Q: The target is a bacterial glutaredoxin family protein: MWSGDRSASRRSRGSSITNGAGSITGNPRHQVVLYTREGCSLCRTAKAAILAVRRQVAFEFREIDIGWSGELYEEHKHDIPVVEIDGKRAFKHRVDPAVLKERLR

The starting antibody Fv, with heavy (HC) and light (LC) chains each numbered sequentially, is: VH: QVQLPESGPRLVKPSETLSLTCSVSGESILNKWNAWTWIRQHPGKGLEWIGNIYYKGSTKYSPSLKTRLTISIDTSKNQFYLRLNSATAADTAVYYCARLNYMVSSDGGHRRIMIVWGQGTTVTVSS VL: DIVMTQSPLSLPVTPGEPASISCRSSQSLLTSYGRNNLDWYLQKPGQSPQLLIYLASNRASGVPDRFSGSGSGTYFTLKISRVEAEDVGVYYCMQVRHGPLTFGQGTKVEIK

Here is the predicted structure of the unmutated complex.
């Protein structure tokens, strides 16, 4: 078992502290999050657009199925696919790859 | 790294409330992509999911326990809690807190749930 | 709730020989994206469960290649090609397709 059970060092507070993708020390990358749900064809299209941009621009990408959290479901159910960049909503329903690329500069 | 030590009394008298704390370190409990989870394991038996709490405080409980169960969150302390009222000997178990992360980054767009487990604490409900 | 059923519940093995554990779910764990949301965990004596296999067939980091997972839909198998003494413990399948998370009863693997 590899997982970080061993890195009991405090650093991980490297914080920061926050897990997740996103910026910590030294090498900030943008964090792109796609909120999606199984069976959503617009979501598959949005994901394809994001992955296409990722071939050209480095960023952290995460996909969340809102069906696993009642809170996320209620927040996003009418707007999916929803894309956040660094925690702020950037797109809903559709992702224009050129606009995404510009926002990641 | 994320660590999830459990704490609380190891002996509980029948009919009293079983109370445990999970102290989360290495990650904010406000992470909206996680469920904060309690799971238990009775002596010689398998694992049993107890319930989840999410970052805004909503909960989901095991149907078999929900009438006696409260899970709560204190974001200022980065902790979440288990309270199980009216304890009986049947509640004797090892109790784990866990983090379910239901967001997975991958170039293939994989979706999965990752679990980080606490160390576990044994709670005995004495007869 | 999705019911998970493991077989066998007890599996005495001789070191060096293969072992196989099955897991059946009361509902399909296959998603529309072609993934099976079934994980396998090993709980060694005195330890927390540790992930062995995720999404039915992918070994977690650091897991020896003698462990393999297979199956789809409602029936899944964990195989150990050559059991070693360090493989003793209780193996659980766990579904991650629908809440609440549910587990098989566990299969206790021990050296005979």
């Amino acid at each position: 078992m590899w997982s970080g059970d061993r890195s009991a060092s405090r650093r991980s507070r490297g914080s920061s502290i926050t897990n997740g993708a996103g910026s910590i020390t030294g090498n900030p990358r943008h964090q792109v999050v796609l909120y999606t749900r199984e069976g959503c064809s617009l979501c598959r299209t949005a994901k394809a657009a994001i992955l296409a941009v990722r071939r050209q621009v480095a960023f952290e990408f995460r996909e969340i199925d809102i069906g696993w959290s009642g809170e996320l479901y209620e927040e996003h159910k009418h707007d999916i696919p929803v894309v956040e960049i660094d925690g702020k909503r950037a797109f809903k329903h559709r992702v224009d790859p050129a606009v995404l690329k510009e926002r990641l500069r | 790294q994320v660590q999830l030590p459990e704490s609380g009394p190891r002996l509980v008298k029948p009919s009293e409330t079983l109370s445990l704390t999970c102290s989360v370190s290495g990650e904010s409990i406000l992470n909206k992509w996680n469920a904060w989870t309690w799971i238990r394991q009775h002596p010689g038996k398998g694992l049993e999911w107890i319930g989840n709490i999410y970052y805004k405080g909503s909960t989901k409980y095991s149907p078999s326990l929900k009438t006696r169960l409260t899970i709560s969150i204190d974001t200022s302390k980065n902790q979440f809690y288990l309270r199980l009222n009216s304890a009986t000997a049947a509640d004797t178990a090892v109790y784990y807190c866990a983090r379910l992360n239901y967001m997975v980054s991958s170039d293939g767009g994989h979706r999965r749930i990752m679990i980080v487990w606490g160390q576990g604490t044994t709670v005995t409900v004495s007869s | 709730d999705i019911v998970m059923t493991q077989s066998p519940l007890s599996l005495p093995v001789t070191p060096g020989e293969p072992a196989s554990i099955s897991c059946r779910s009361s509902q399909s764990l296959l998603t529309s994206y072609g993934r099976n949301n079934l994980d396998w965990y090993l709980q060694k004596p005195g330890q927390s469960p540790q992930l062995l296999i995720y999404l039915a067939s992918n070994r977690a980091s650091g897991v020896p290649d003698r462990f393999s997972g297979s199956g789809s839909g409602t029936y899944f198998t964990l195989k150990i090609s050559r059991v070693e003494a360090e493989d003793v413990g209780v193996y659980y399948c766990m579904q991650v397709r629908h809440g609440p998370l549910t587990f098989g009863q566990g299969t206790k693997v021990e050296i005979k």

A: All structures and binding outcomes here are predicted, not measured.

Q: What does HC p.Gly57Tyr + p.Arg99Gln + p.Val104His + p.Ser105Asn do?

A: It is predicted to impair binding, so the starting design remains the reference. HC Gly57, in CDR-H2, has a backbone hydrogen bond to target Glu71, and tyrosine may suit that loop's shape less well. The other three, in CDR-H3, make little contact. The mutant cannot be placed reliably, leaving the cause open.

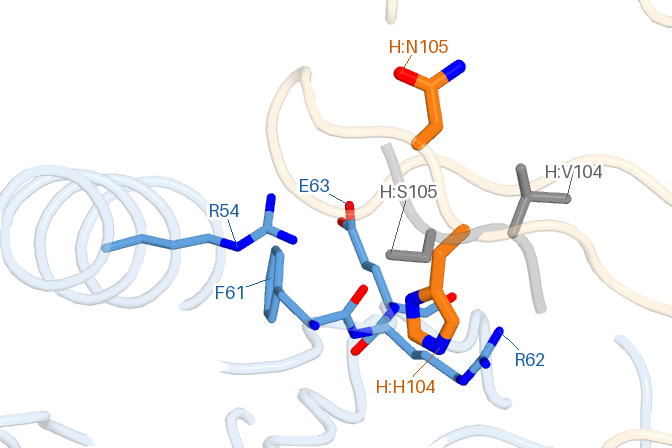
HC p.Ser105Asn and p.Val104His are overlaid on the earlier pose near target Phe61, Arg62 and Glu63, with old side chains gray, new ones orange and target residues blue. Each close-up shows one of several predicted models, with close polar atoms joined by dashes; the text counts only contacts that most of the models share.

Q: What about HC p.Ser106Tyr + LC p.Tyr33Gln + p.Val96Ser + p.His98Gln?

A: This is a better predicted binder and becomes the reference. Where serine only grazes the target, HC Tyr106 lays its ring against target Leu51 and Phe61 and forms a backbone-to-backbone hydrogen bond with Phe61. Covering that hydrophobic patch plausibly helps, though no change is tested alone and the binder repositions. LC position 33 loses its packing against target Arg44, while LC positions 96 and 98 stay peripheral.

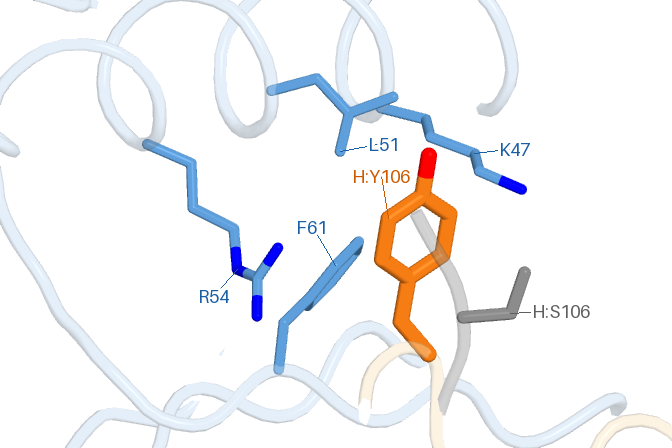
HC p.Ser106Tyr is shown with target Lys47, Leu51, Arg54 and Phe61.

Q: How does HC p.Tyr55Glu + p.Ser58Gly + p.Arg112Glu + LC p.Thr31Ile fare?

A: It is predicted to destabilize the complex severely. In the reference, HC Tyr55 and Ser58 both contact target Glu71. Glutamate could repel that carboxylate, and glycine removes a hydroxyl that bonds to it. HC Arg112 has no persistent target contact and LC Thr31 only skims target Glu38. Without a dependable mutant model, these explanations are tentative.

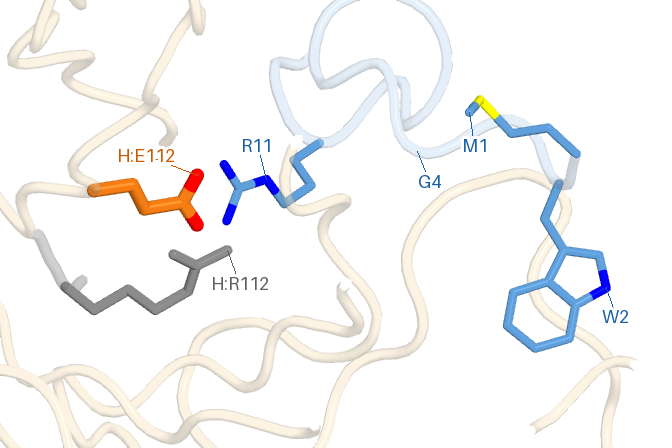
HC p.Arg112Glu is shown with target Met1, Trp2 and Arg11.

Q: And HC p.Lys32Arg + p.Tyr55Arg + LC p.Ser61Met?

A: The combination is predicted to be harmful. At HC position 32 in CDR-H1, arginine preserves lysine's hydrogen bond to target Tyr35 and salt bridge to Glu84. HC Arg55, despite its complementary charge, does not engage target Glu71 as tyrosine does, and HC Ser58 loses its backbone bond there. That looser hold may outweigh a new bond from LC Gln33 to target Glu63. LC Met61 makes no lasting contact.

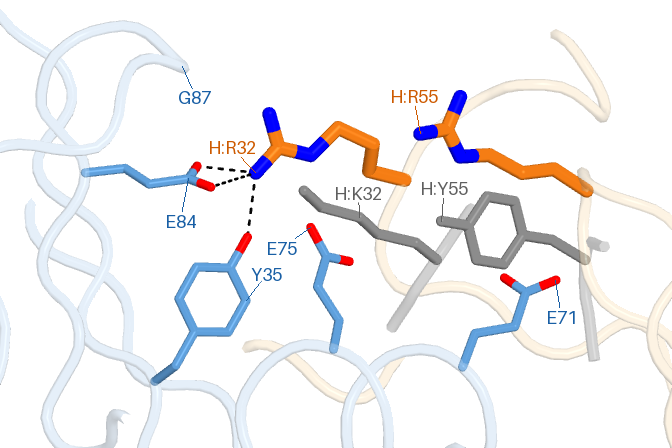
HC p.Lys32Arg and p.Tyr55Arg are shown with target Tyr35, Glu71 and Glu84.

Q: What happens with HC p.Tyr54Arg + p.Arg112Thr + LC p.Ser61Asn?

A: The mutant is a much poorer predicted binder. HC Tyr54 normally bonds to the backbone of target Trp68 and rests against Ser69 and Glu71, a fit that flexible arginine may not reproduce. The other two positions contribute little direct contact, but the mutant's placement is too uncertain to clear them.

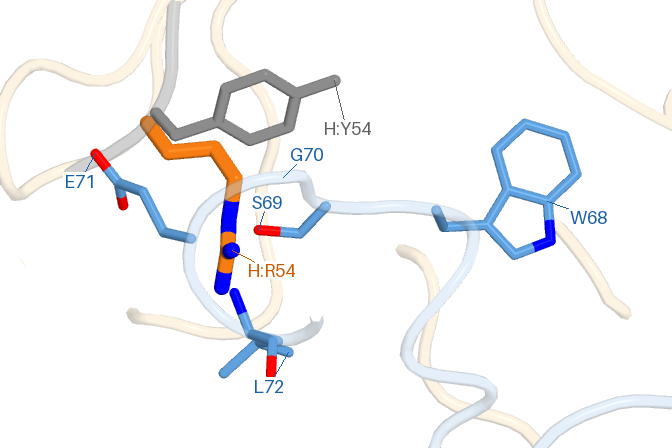
HC p.Tyr54Arg is overlaid on the earlier pose beside target Trp68, Ser69 and Glu71.

Q: What comes of HC p.Ser105Thr + p.Asp107Leu + LC p.Ser32Asn?

A: Together they are predicted to impair binding. HC Thr105 gains a hydrogen bond to target Arg62. However, HC Leu107 trades aspartate's salt bridge to target Arg54 and bond to the Phe61 backbone for packing against Ser15, Ile17 and Arg54. LC Asn32, in CDR-L1, loses serine's hydrogen bonds to target Glu38. The binder shifts, and the lost polar pairings probably outweigh the gains.

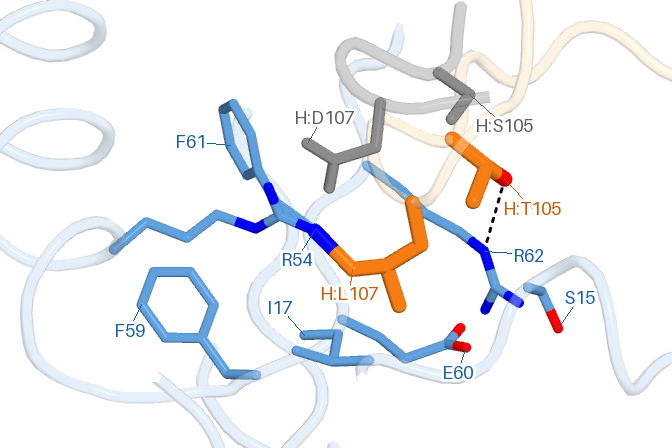
HC p.Asp107Leu and p.Ser105Thr are shown with target Ser15, Ile17, Arg54 and Arg62.

Q: How about HC p.Tyr54Val + p.Asp107Thr + p.Ile113Val + LC p.Gly99Asp?

A: This set is predicted to destabilize the complex. HC Val54 keeps only the contact with target Glu71. HC Thr107 bonds to target Glu60 but gives up the Arg54 salt bridge. The shorter HC Val113 no longer reaches target Trp68, although LC Asp99 now lies against it. With the binder displaced and further contacts lost, the cost may be shared.

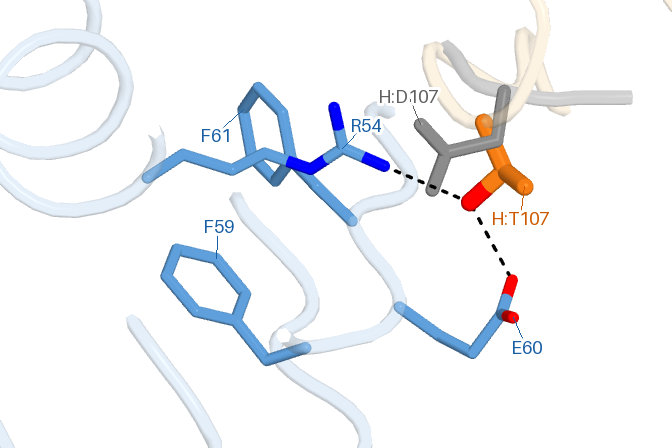
HC p.Asp107Thr is shown with target Arg54, Glu60 and Phe61.

Q: What is the effect of HC p.Met103Ala + p.Ser105Arg?

A: It is predicted to be harmless, with no clear gain, so the reference stands. Methionine at HC position 103 touches target Val33, Arg62 and Ile64; alanine retains only Ile64, while HC Trp33 gains contact with Arg62. HC Arg105 puts a positive charge beside that same arginine, and HC Asp107 loses its salt bridge as the binder moves. Gains and losses may cancel.

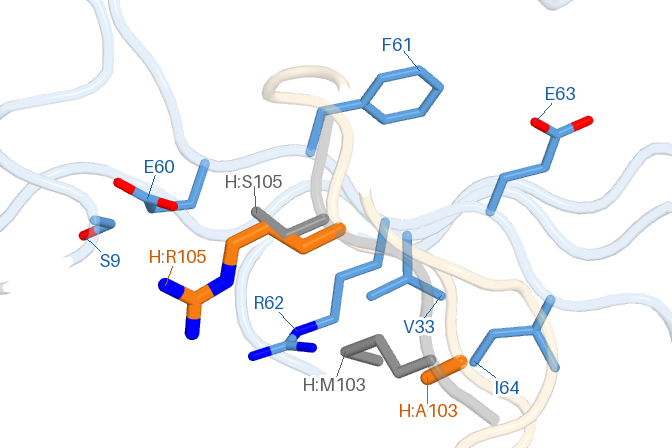
HC p.Met103Ala and p.Ser105Arg are shown with target Val33, Arg62 and Ile64.

Q: And HC p.Trp33Phe + p.Ser58Asp + LC p.Ser96Val?

A: Predicted binding is essentially unchanged, and the reference stays. HC Phe33 keeps tryptophan's contact with target Ile64 and adds Tyr35, suggesting that either aromatic ring fits. HC Asp58 loses the side-chain hydrogen bond to target Glu71 and brings like charges together, yet retains the backbone bond and packing. LC position 96 remains marginal.

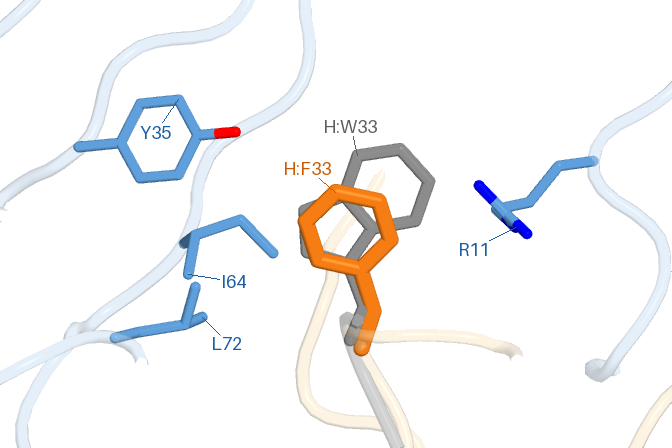
HC p.Trp33Phe is shown with target Tyr35, Ile64 and Leu72.

Q: Where does HC p.Ser58Ile + p.Val104Gly + p.Arg112Ile lead?

A: To a far poorer predicted binder, with no trustworthy placement. Isoleucine lacks the hydroxyl HC Ser58 offers target Glu71. HC Val104 pairs backbone to backbone with target Glu63, and glycine could make that stretch too flexible. Every mutant so far that replaces HC Arg112 fares very badly, so it might support the loop, but other changes always accompany it.

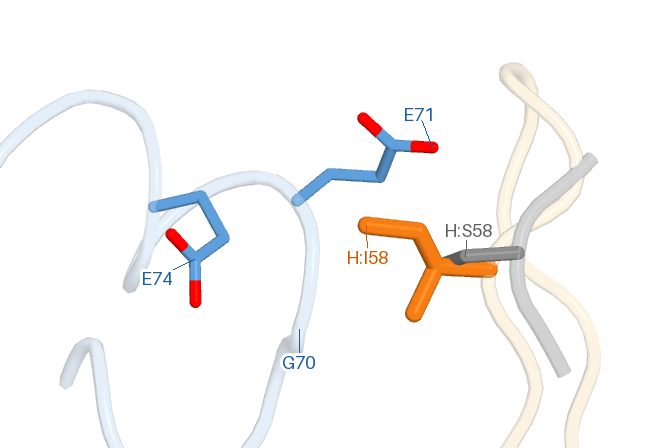
HC p.Ser58Ile is shown with target Gly70, Glu71 and Glu74.

Q: What does HC p.Ser58Leu + LC p.Leu101Asp do?

A: The pair is predicted to be harmful. It puts a hydrophobic side chain where HC Ser58 bonds to target Glu71, and a charge where LC Leu101, in CDR-L3, lies against target Trp68. Either mismatch could matter, and the mutant's modelled position is too doubtful to separate them.

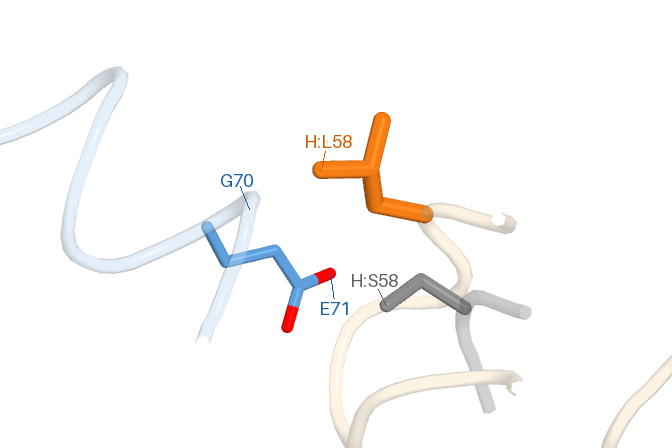
HC p.Ser58Leu is shown with target Gly70 and Glu71.

Q: What about HC p.Tyr55Leu + p.Ser105Trp + LC p.Ser32Tyr?

A: It is predicted to impair binding. HC Trp105 adds packing against target Arg62, but HC Leu55 largely withdraws from target Glu71. LC Tyr32 covers target Glu38 and Gly39, keeping the backbone bond to Glu38 while losing serine's side-chain bond. Hydrogen bonds to target Tyr35 and Ser69 also disappear. Extra bulk seems not to repay these losses.

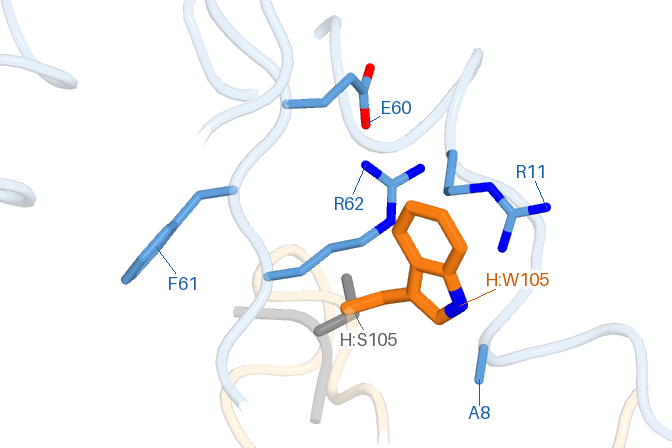
HC p.Ser105Trp is shown with target Glu60, Phe61 and Arg62.

Q: How does HC p.Tyr55Ser + p.Val104Ile + LC p.Gly99Leu fare?

A: This mutant is predicted to stabilize the complex and becomes the reference. HC Ser55 replaces ring packing with a hydrogen bond to target Glu71. HC Ile104 keeps the backbone pairing with target Glu63 and adds side-chain contact. LC Leu99 supplies hydrophobic surface against target Trp68, which glycine hardly reaches. As the binder resettles, HC Tyr106 gains bonds to target Lys47, Arg54 and Glu63. Any of these could contribute.

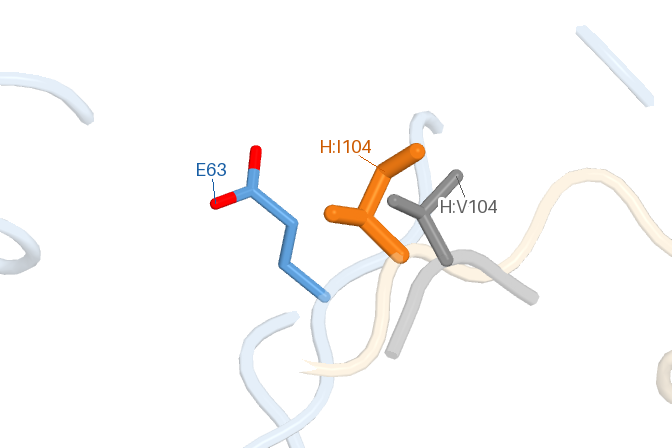
HC p.Val104Ile is shown with target Glu63.

Q: And HC p.Ser58Thr + p.Ile104Leu + p.Tyr106Asn + LC p.Leu101Met?

A: These are predicted to be very harmful. Asparagine cannot replace the ring with which HC Tyr106 spans target Lys47, Leu51, Phe61 and Glu63, making it the likeliest cause. The milder changes also alter contacts, with target Glu71, Glu63 and Trp68 respectively, and no reliable arrangement emerges to distinguish their effects.

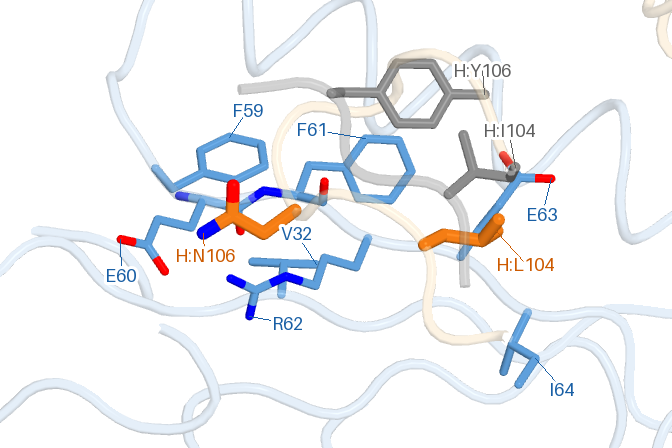
HC p.Tyr106Asn and p.Ile104Leu are overlaid on the earlier pose near target Phe61, Arg62 and Glu63.

Q: What happens with HC p.Lys60Tyr + p.Met103Ala?

A: The pair is predicted to improve binding greatly and becomes the reference. HC Lys60 only brushes target Gly70, and tyrosine makes no sustained contact. HC Ala103 pulls back from target Val33, Arg62 and Ile64, while HC Trp33 gains contact with Val33 and Arg62, perhaps using the vacated room. Hydrogen bonds to target Glu71 and Gly39 are lost elsewhere. Contacts do not fully explain so large a gain, and since the earlier Ala103 mutant is neutral, alanine alone cannot be credited.

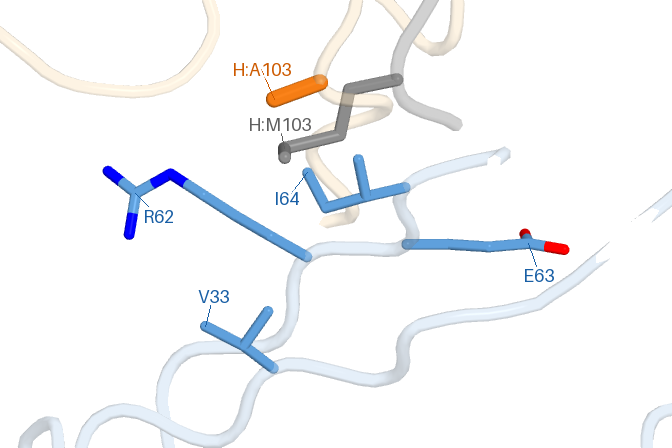
HC p.Met103Ala is shown with target Val33, Arg62, Glu63 and Ile64.

Q: Which design is best overall?

A: That last mutant, a far better predicted binder than the start, with a confidently modelled interface. It carries HC p.Tyr55Ser + p.Lys60Tyr + p.Met103Ala + p.Val104Ile + p.Ser106Tyr and LC p.Tyr33Gln + p.Val96Ser + p.His98Gln + p.Gly99Leu.

Its sequence is: VH: QVQLPESGPRLVKPSETLSLTCSVSGESILNKWNAWTWIRQHPGKGLEWIGNIYSKGSTYYSPSLKTRLTISIDTSKNQFYLRLNSATAADTAVYYCARLNYAISYDGGHRRIMIVWGQGTTVTVSS VL: DIVMTQSPLSLPVTPGEPASISCRSSQSLLTSQGRNNLDWYLQKPGQSPQLLIYLASNRASGVPDRFSGSGSGTYFTLKISRVEAEDVGVYYCMQSRQLPLTFGQGTKVEIK

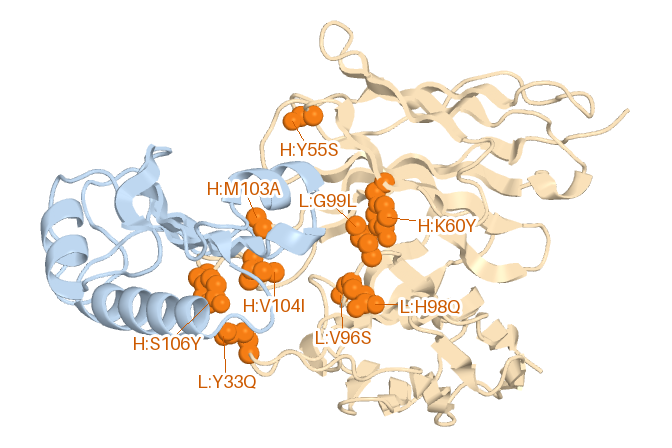
The final complex has the target pale blue, the binder pale orange and side chains differing from the start as orange spheres.

Q: What does this target want from a binder?

A: The predictions favor a CDR-H3 that pairs with the target's Phe61–Glu63 strand, with isoleucine at HC 104, tyrosine at HC 106 over target Leu51 and Phe61, and aspartate at HC 107 facing target Arg54. They favor an aromatic at HC 33 against target Ile64, with alanine accommodated at HC 103.

Target Trp68 is best surrounded by hydrophobic or aromatic side chains: HC Tyr54, Leu100, Tyr102 and Ile113, and LC Leu99 and Leu101. Small polar residues suit the acidic sites, notably HC Ser58 at target Glu71 and LC Ser32 at target Glu38, which also pairs with LC Arg97. LC framework contacts with target Trp2 appear too, but go untested.

With the caveat that every mutant combines changes, the predictions argue against hydrophobic residues at HC 58, charge at LC 101, replacing HC Tyr54, Tyr106, Asp107 or Arg112, and trading polar pairings for bulk.